Q: The target is the UPF0122 protein IAB14_05040 from Eubacteriales: MEREKDIRIGILNDYYGSMLTDYQREMVRLYYDRDLSLAEIAEQYGVSRQAVREVLVRSRQKLLEWEDRLHLLAKLASVADKIEALIDRTDDPVLTTALQAILAEVKDI

The starting nanobody, numbered sequentially along its chain, is: QVQLQESGGGLVQAGGSLRLSCAVSGITLSGTYMYWYRQAPGKQRELVAIILSVVILKYADSAKGRFTISRDNTKNTVYLQMDNLKPEDTAVYYCNARRGSANYWGQGTQVTVSS

Predicted complex (target, then binder):
């Protein structure tokens, strides 16, 4: 486990976490989103700190591997940046509203 | 060389608002994860918010509903709008940029919320 938590893992869990078990997904959420320590999570689940570490290491590796192969976050960010740039270049409020609706759909993926 | 400069901190009464800015030079915001962290006296540094794009962003529980992270790619600047401030929000706030293995920190800006 890194000295400073890689907070990107919380975002990856939001997008890919349904492909993890509920147990894995929740441990990632507790560790990365709620910033609980290994000891605190271990106490909550009645398991050893090492067991928690092993679940988190495996889960993190899967989340990173899925993004490396699928590029879901990278693709969504690229599309969102392009739409944002179009909004910045137009004064047409009808077009702006339509582009913002598309951004909202990108957000809901 | 990459520089992150925070500004907008200060003293504010409880219930008030502040807007922090992080001016970024040497890298573009596109493809860069931008973070706000804070560190109160005697406490560990903690995440406040992270942004990758206008729609890919996340907040710590302590910030949800009160703080808004945003960015302006044309100004290469990231913002943290802090509303309904409480004394427990008193901390040094840091901007952080991560791109690949690269990791850059600003010097921090002090936010003090009086009761």
């Amino acid at each position: 486990m890194e000295r400073e938590k890689d907070i990107r893992i919380g975002i990856l869990n939001d997008y890919y976490g349904s492909m993890l078990t509920d147990y894995q997904r929740e441990m990632v959420r507790l560790y990365y989103d709620r910033d609980l320590s290994l000891a605190e999570i271990a106490e909550q689940y009645g398991v050893s700190r090492q067991a928690v570490r092993e679940v988190l290491v495996r889960s993190r590796q899967k989340l990173l591997e899925w993004e490396d192969r699928l590029h879901l976050l990278a693709k969504l960010a690229s599309v969102a940046d392009k739409i944002e740039a179009l909004i910045d270049r137009t004064d047409d409020p009808v077009l702006t509203t339509a582009l913002q609706a598309i951004l909202a759909e990108v957000k809901d993926i | 060389q990459v520089q992150l400069q925070e500004s907008g901190g200060g003293l504010v009464q409880a219930g008030g608002s502040l807007r922090l800015s992080c001016a970024v030079s040497g890298i573009t915001l596109s493809g860069t994860y931008m973070y706000w962290y804070r560190q109160a006296p005697g406490k560990q540094r903690e995440l406040v918010a992270i942004i990758l794009s206008v729609v890919i962003l996340k907040y710590a529980d302590s910030a949800k509903g009160r703080f808004t992270i945003s960015r302006d790619n044309t100004k290469n600047t990231v913002y943290l709008q802090m509303d309904n401030l409480k004394p427990e929000d008193t901390a040094v706030y840091y901007c952080n940029a991560r791109r690949g293995s690269a990791n850059y920190w600003g010097q921090g800006t002090q936010v003090t919320v009086s009761s």

A: All structures and binding effects discussed here are inferred by computation, not measured.

Q: What does V55N do to the nanobody?

A: It gives a predicted loss. In CDR2, V55 lies against the target's L103, V106 and K107, while asparagine keeps only K107. A polar amide probably suits the two hydrophobic neighbours less well. The starting design remains the template, the best so far, on which each new design is built.

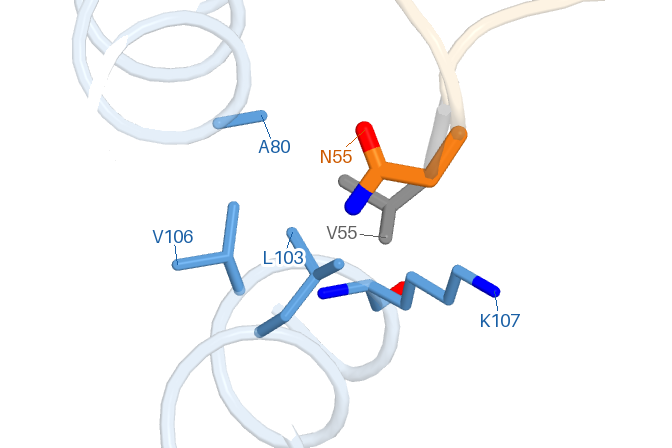
V55N beside target A80, L103, V106 and K107, with the old side chain gray, the new one orange and target residues blue. Dashes in these pictures mark polar contacts in a single prediction; the text follows the consensus of the predictions, so the two can differ.

Q: What about L52N+S53N+I56D+K58P?

A: That comes out far behind in the prediction, with no reliable placement on the target. In the template, L52, S53 and I56 gather around target A77, and K58 forms salt bridges with target D14 and D33. Putting polar groups on a hydrophobic patch while removing those bridges could explain it, though the effects cannot be separated.

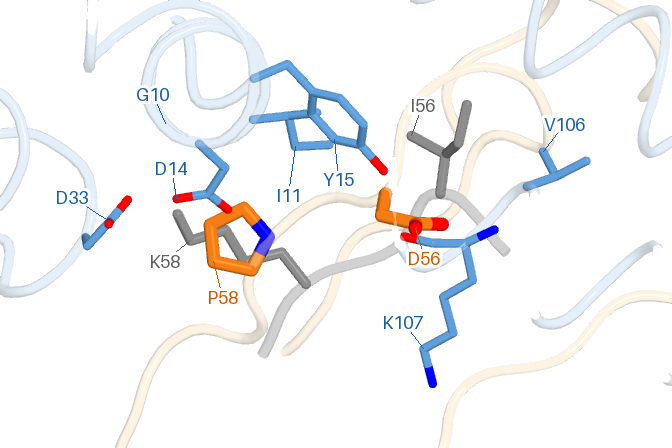
K58P and I56D, overlaid on the template's pose, near target I11, D14, Y15 and D33.

Q: How does L52F+I56A fare?

A: The predicted loss is large. The template's L52 touches target L73 and A77, and I56 nestles among target Y15, L73, L76 and A77. Alanine may leave a hollow there, or phenylalanine may fit poorly, but the new complex is too uncertain to tell.

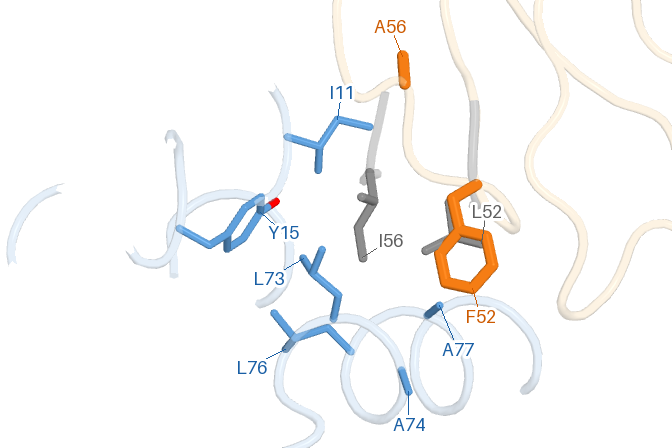
I56A and L52F, placed on the template's pose, with target Y15, L73, L76 and A77.

Q: And L52F+S53A+V54T+K58E?

A: This also falls far behind in the prediction, and its contacts are unresolved. Glutamate puts a negative charge where lysine pairs with the target's acidic D14 and D33, so repulsion is plausible. Threonine also brings a hydroxyl to where V54 meets target L103. Any of the four replacements may contribute.

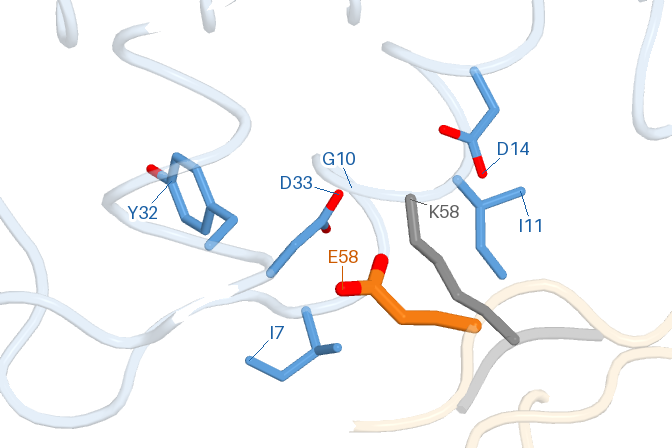
K58E, superimposed on the template's pose, near target G10, I11, D14 and D33.

Q: What happens with V54H+I56L?

A: It brings a large predicted loss, without a dependable binding mode. Histidine is bulkier and more polar than the valine resting on target E84 and L103. Leucine stays hydrophobic but branches differently from isoleucine, which might matter beside target Y15 and L73.

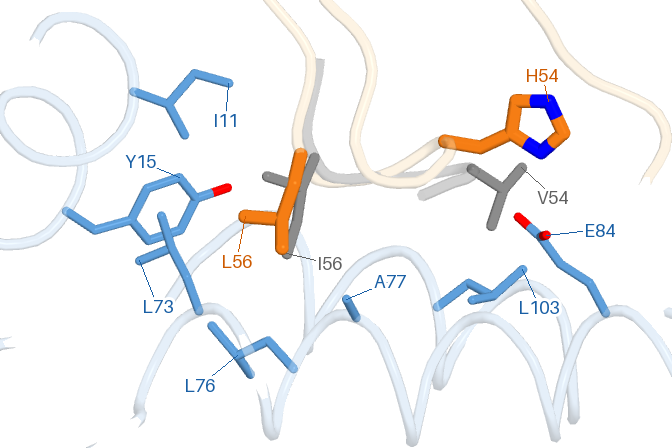
I56L and V54H with target Y15, L73, L76, A77, E84 and L103.

Q: How does V54I+R98L compare?

A: It comes out ahead in the prediction and becomes the template. I54 keeps valine's contacts with target E84 and L103. In CDR3, R98 gives up a salt bridge to target E4, and leucine only grazes target D6 and R8. Target I7 now rests against the binder's K58 instead of its Y35. These contacts do not clearly explain the gain.

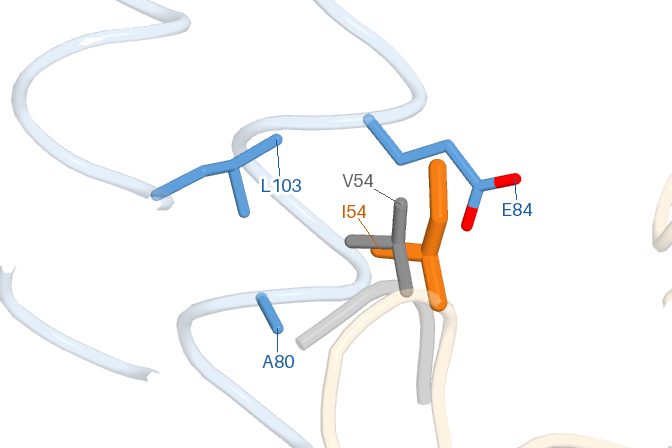
V54I next to target A80, E84 and L103.

Q: What comes of G31R+Y35N+L52Y+I54V?

A: A predicted gain, so all four pass into the template. In CDR1, Y35's hydrogen bond to target D6 gives way to N35 lying against target I7, while R31 finds no lasting partner. Y52 covers target L73 and A77 as leucine does, and the restored V54 keeps the same neighbours. The binder's Y33 picks up target I7 and I11, and its V55 picks up target A80, although S30's hydrogen bond to target D81 is among the contacts lost. Better hydrophobic packing may be responsible, but no single replacement can take the credit.

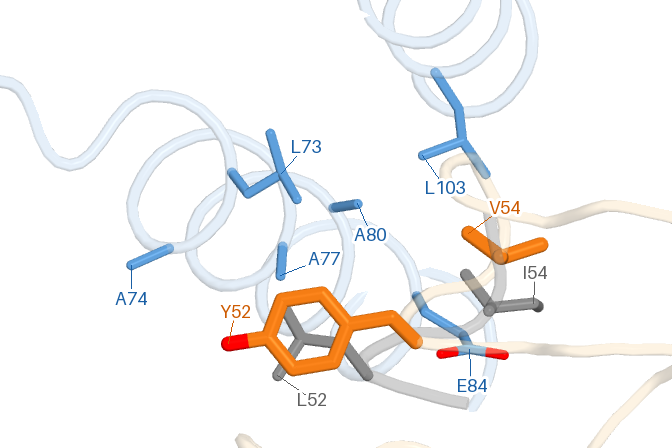
I54V and L52Y with target L73, A77, A80, E84 and L103.

Q: What is the effect of L98Q?

A: It comes out behind in the prediction. L98 rests on target I7 in this template. Glutamine keeps that contact and adds hydrogen bonds to the backbone of target K5 and I7, but the nanobody shifts. Its R31 gains a salt bridge to target D81, while its L47, Y52 and S53 lose target I7, L73 and A77, respectively. The new polar bonds apparently do not repay the lost packing.

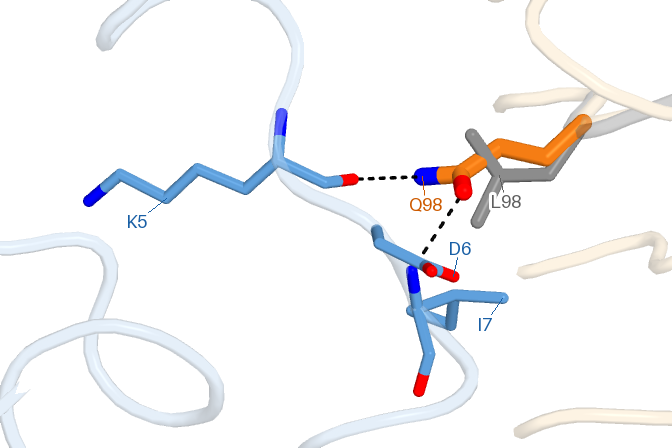
L98Q near target K5, D6 and I7, with the template overlaid on the new pose.

Q: And Y52K?

A: The result is a large predicted loss. Tyrosine lies across target L73 and A77, whereas lysine merely brushes A77. The binder's I56 also loses target Y15, and its N73 loses a hydrogen bond to target E84. A flexible, charged chain seems a poor cover for this nonpolar patch.

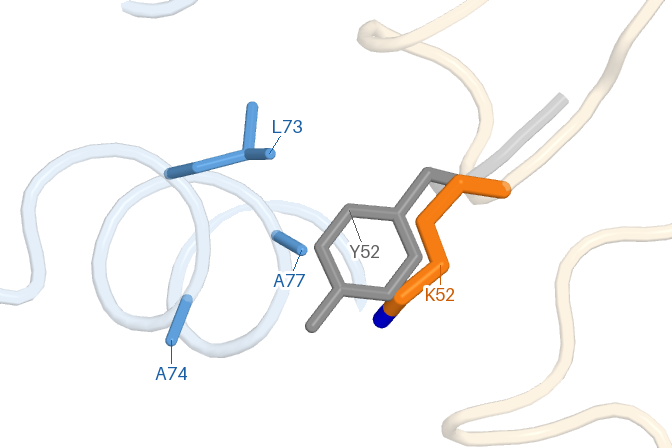
Y52K beside target L73, A74 and A77.

Q: Where does S53W+K58V land?

A: Far behind the template in the prediction, with no trustworthy pose. Tryptophan may be too big for serine's place against target A77. Valine cannot reproduce K58's salt bridges to target D14 and D33 or its hydrogen bond to the backbone of target G10.

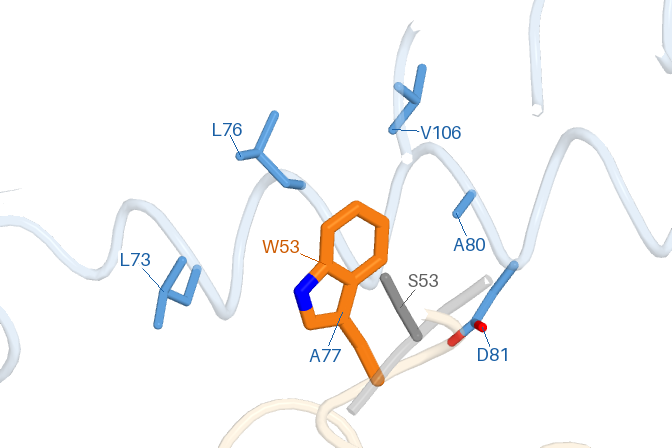
S53W among target L73, L76, A77, A80 and D81.

Q: What does S30F+I50L+I56T+L98S do?

A: It produces a large predicted loss. T56 hydrogen-bonds to target Y15 and touches I11, but lacks isoleucine's packing against target L73, L76 and A77. S98 loses leucine's hold on target I7. L50 keeps target I7 and I11, and F30 reaches target S78 where serine only skims D81. Reduced hydrophobic contact at binder positions 56 and 98 is a plausible cause, though it is not isolated.

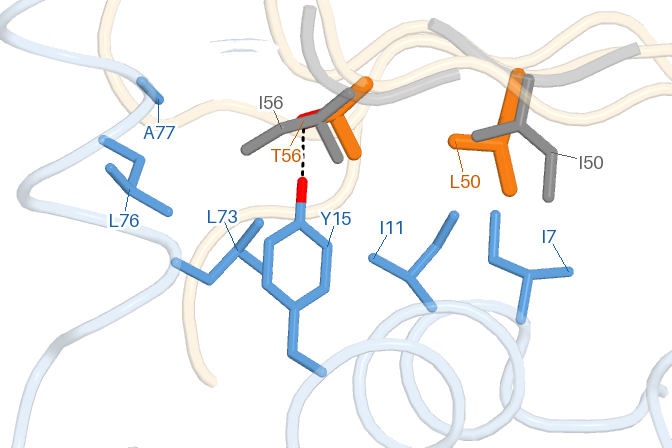
I56T and I50L with target I7, I11, Y15, L73, L76 and A77.

Q: How about Y52V+K58D?

A: The prediction puts it far behind and settles on no clear arrangement. Valine offers less surface than tyrosine to target L73 and A77. Aspartate would face like charges at target D14 and D33, where lysine makes salt bridges.

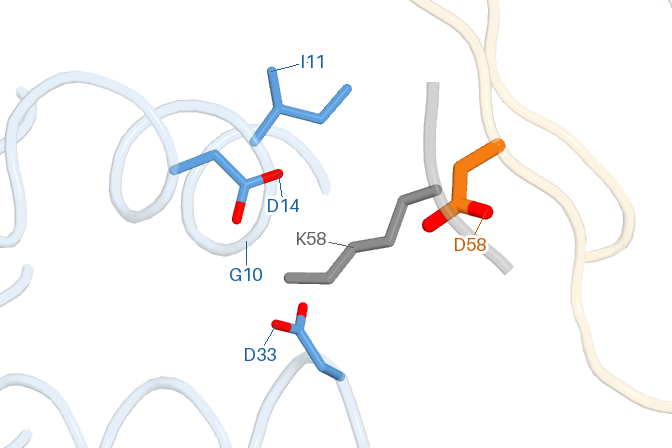
K58D near target G10, I11, D14 and D33.

Q: What follows from I50W+S53L+V54K+V55E?

A: Another large predicted loss, with the new contacts too uncertain to read. The design adds bulk where I50 meets target I7 and I11 and where S53 meets target A77. It also swaps both valines on target L103 for charged residues, which are usually costly to bury.

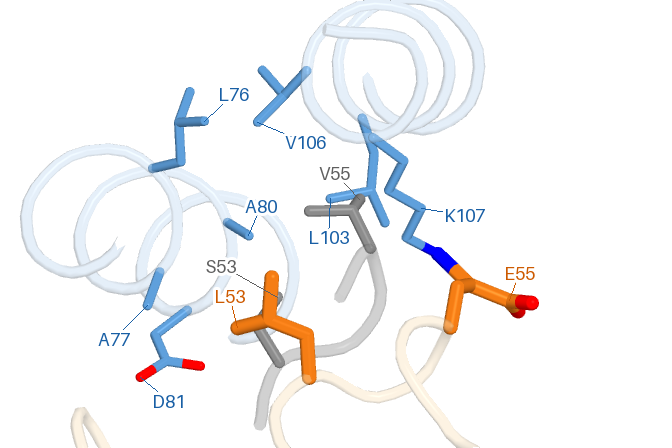
V55E and S53L with target A77, A80, L103, V106 and K107.

Q: And S53F+V54M?

A: It ends up far behind in the prediction, lacking a credible pose. Both new side chains are hydrophobic, but larger than the serine on target A77 and the valine on target E84 and L103. This part of CDR2 may sit too close to the target's helices to accommodate them.

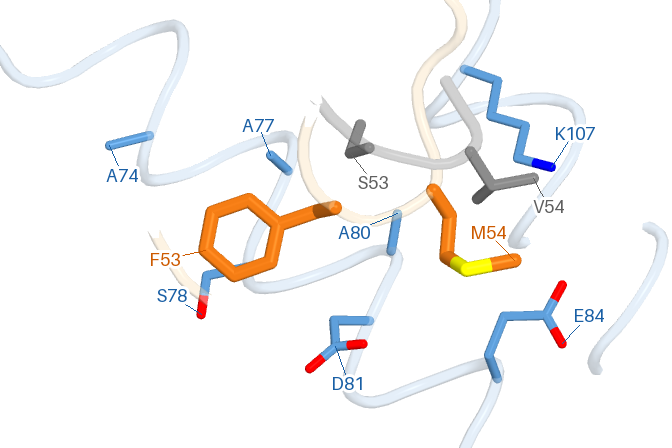
S53F and V54M beside target A77, A80, D81 and E84.

Q: How does Y33M+S53K+I56F+K58N turn out?

A: The predicted loss is again large, and no placement is convincing. The design removes the Y33 ring from target I7, R8 and I11, enlarges two residues facing target A77, and deletes the charge paired with target D14 and D33. Their separate effects are unknown.

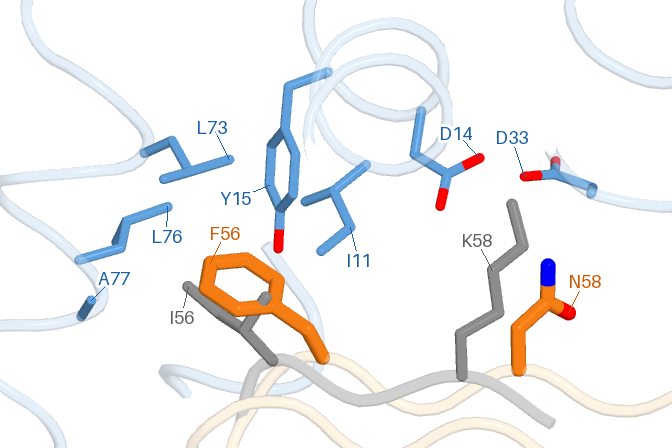
I56F and K58N with target I11, D14, Y15, D33 and L73.

Q: What does R31G do?

A: It yields a predicted gain and joins the template, restoring the starting glycine. Neither residue has a stable contact with the target. The binder's S30 regains its hydrogen bond to target D81, while its Y33 loses target I7 and its N73 loses the bond to target E84. Glycine's flexibility may help CDR1 position S30, but that explanation is indirect.

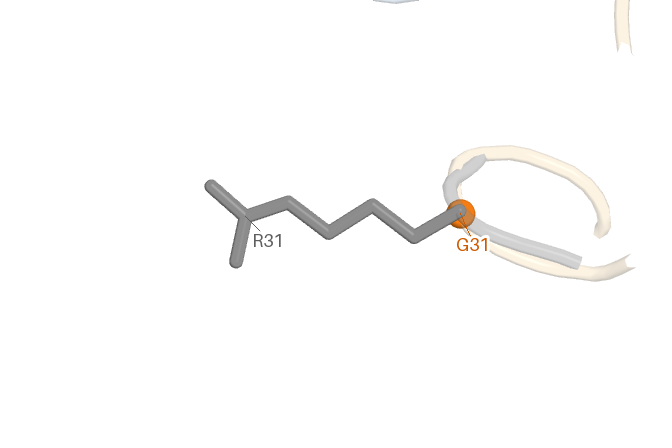
R31G, with no target residue near enough to be drawn.

Q: What about Y52R+V54S+V55K+I56K?

A: It comes out far behind in the prediction. The nanobody moves, and these residues leave the hydrophobic surface around target L73, A77 and L103. R52 hydrogen-bonds to the backbone of target K107, K55 and K56 lie against target D108, and S54 has no steady partner. The binder's S30, Y33 and I50 lose contacts too. So polar a loop probably cannot anchor the original pose.

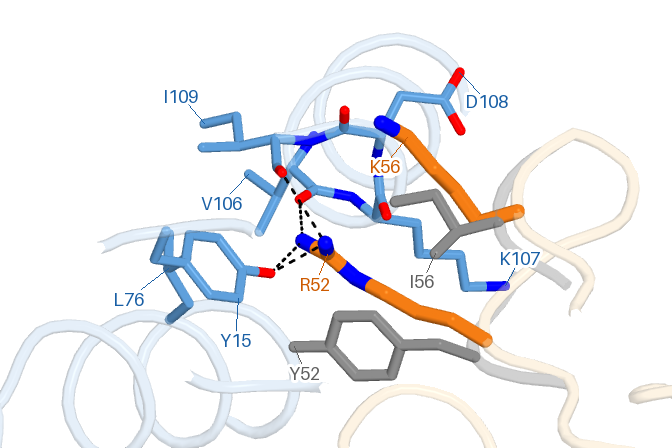
Y52R and I56K near target Y15, L76, K107 and D108, with the template overlaid on the new pose.

Q: Which design is best overall?

A: The template produced by R31G, which comes out far ahead of the start in the prediction and has a confidently modelled interface. Its net replacements are Y35N+L52Y+R98L, and its sequence is: QVQLQESGGGLVQAGGSLRLSCAVSGITLSGTYMNWYRQAPGKQRELVAIIYSVVILKYADSAKGRFTISRDNTKNTVYLQMDNLKPEDTAVYYCNALRGSANYWGQGTQVTVSS

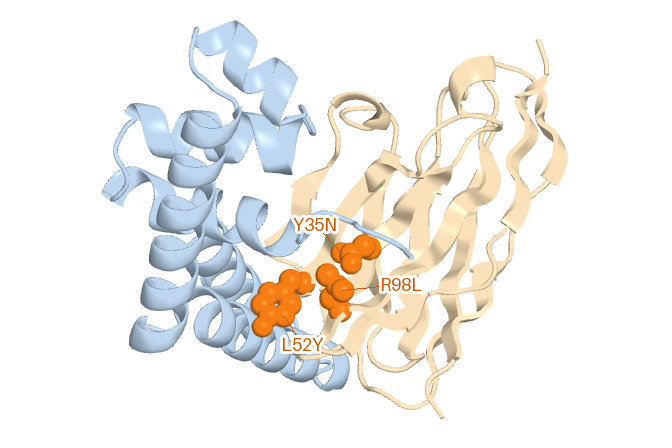
The whole final complex, with the target pale blue, the binder pale orange and side chains that differ from the start as orange spheres.

Q: What does this target want from a binder?

A: The predictions favor a largely hydrophobic, closely fitted CDR2. Single replacements support tyrosine over lysine at binder position 52, on target L73 and A77, and valine over asparagine at 55, on target L103. Combined replacements suggest, less firmly, a small residue at 53, valine or isoleucine at 54, and isoleucine at 56 against target Y15 and L73.

Beside that loop, the best model covers target I7, R8 and I11 with the binder's Y33, N35, L47, I50 and L98. Salt bridges surround this core: binder K58 with target D14 and D33, binder R45 with target E4, binder D61 with target R34, and binder R71 with target D81 and E84. Every design that replaces K58 falls far behind, though always with other replacements present. Glycine is favored over arginine at binder position 31.

The predictions argue against charges at binder positions 52 to 56, bulk at 53, losing the positive charge at 58, and adding hydrogen bonds at the expense of hydrophobic packing.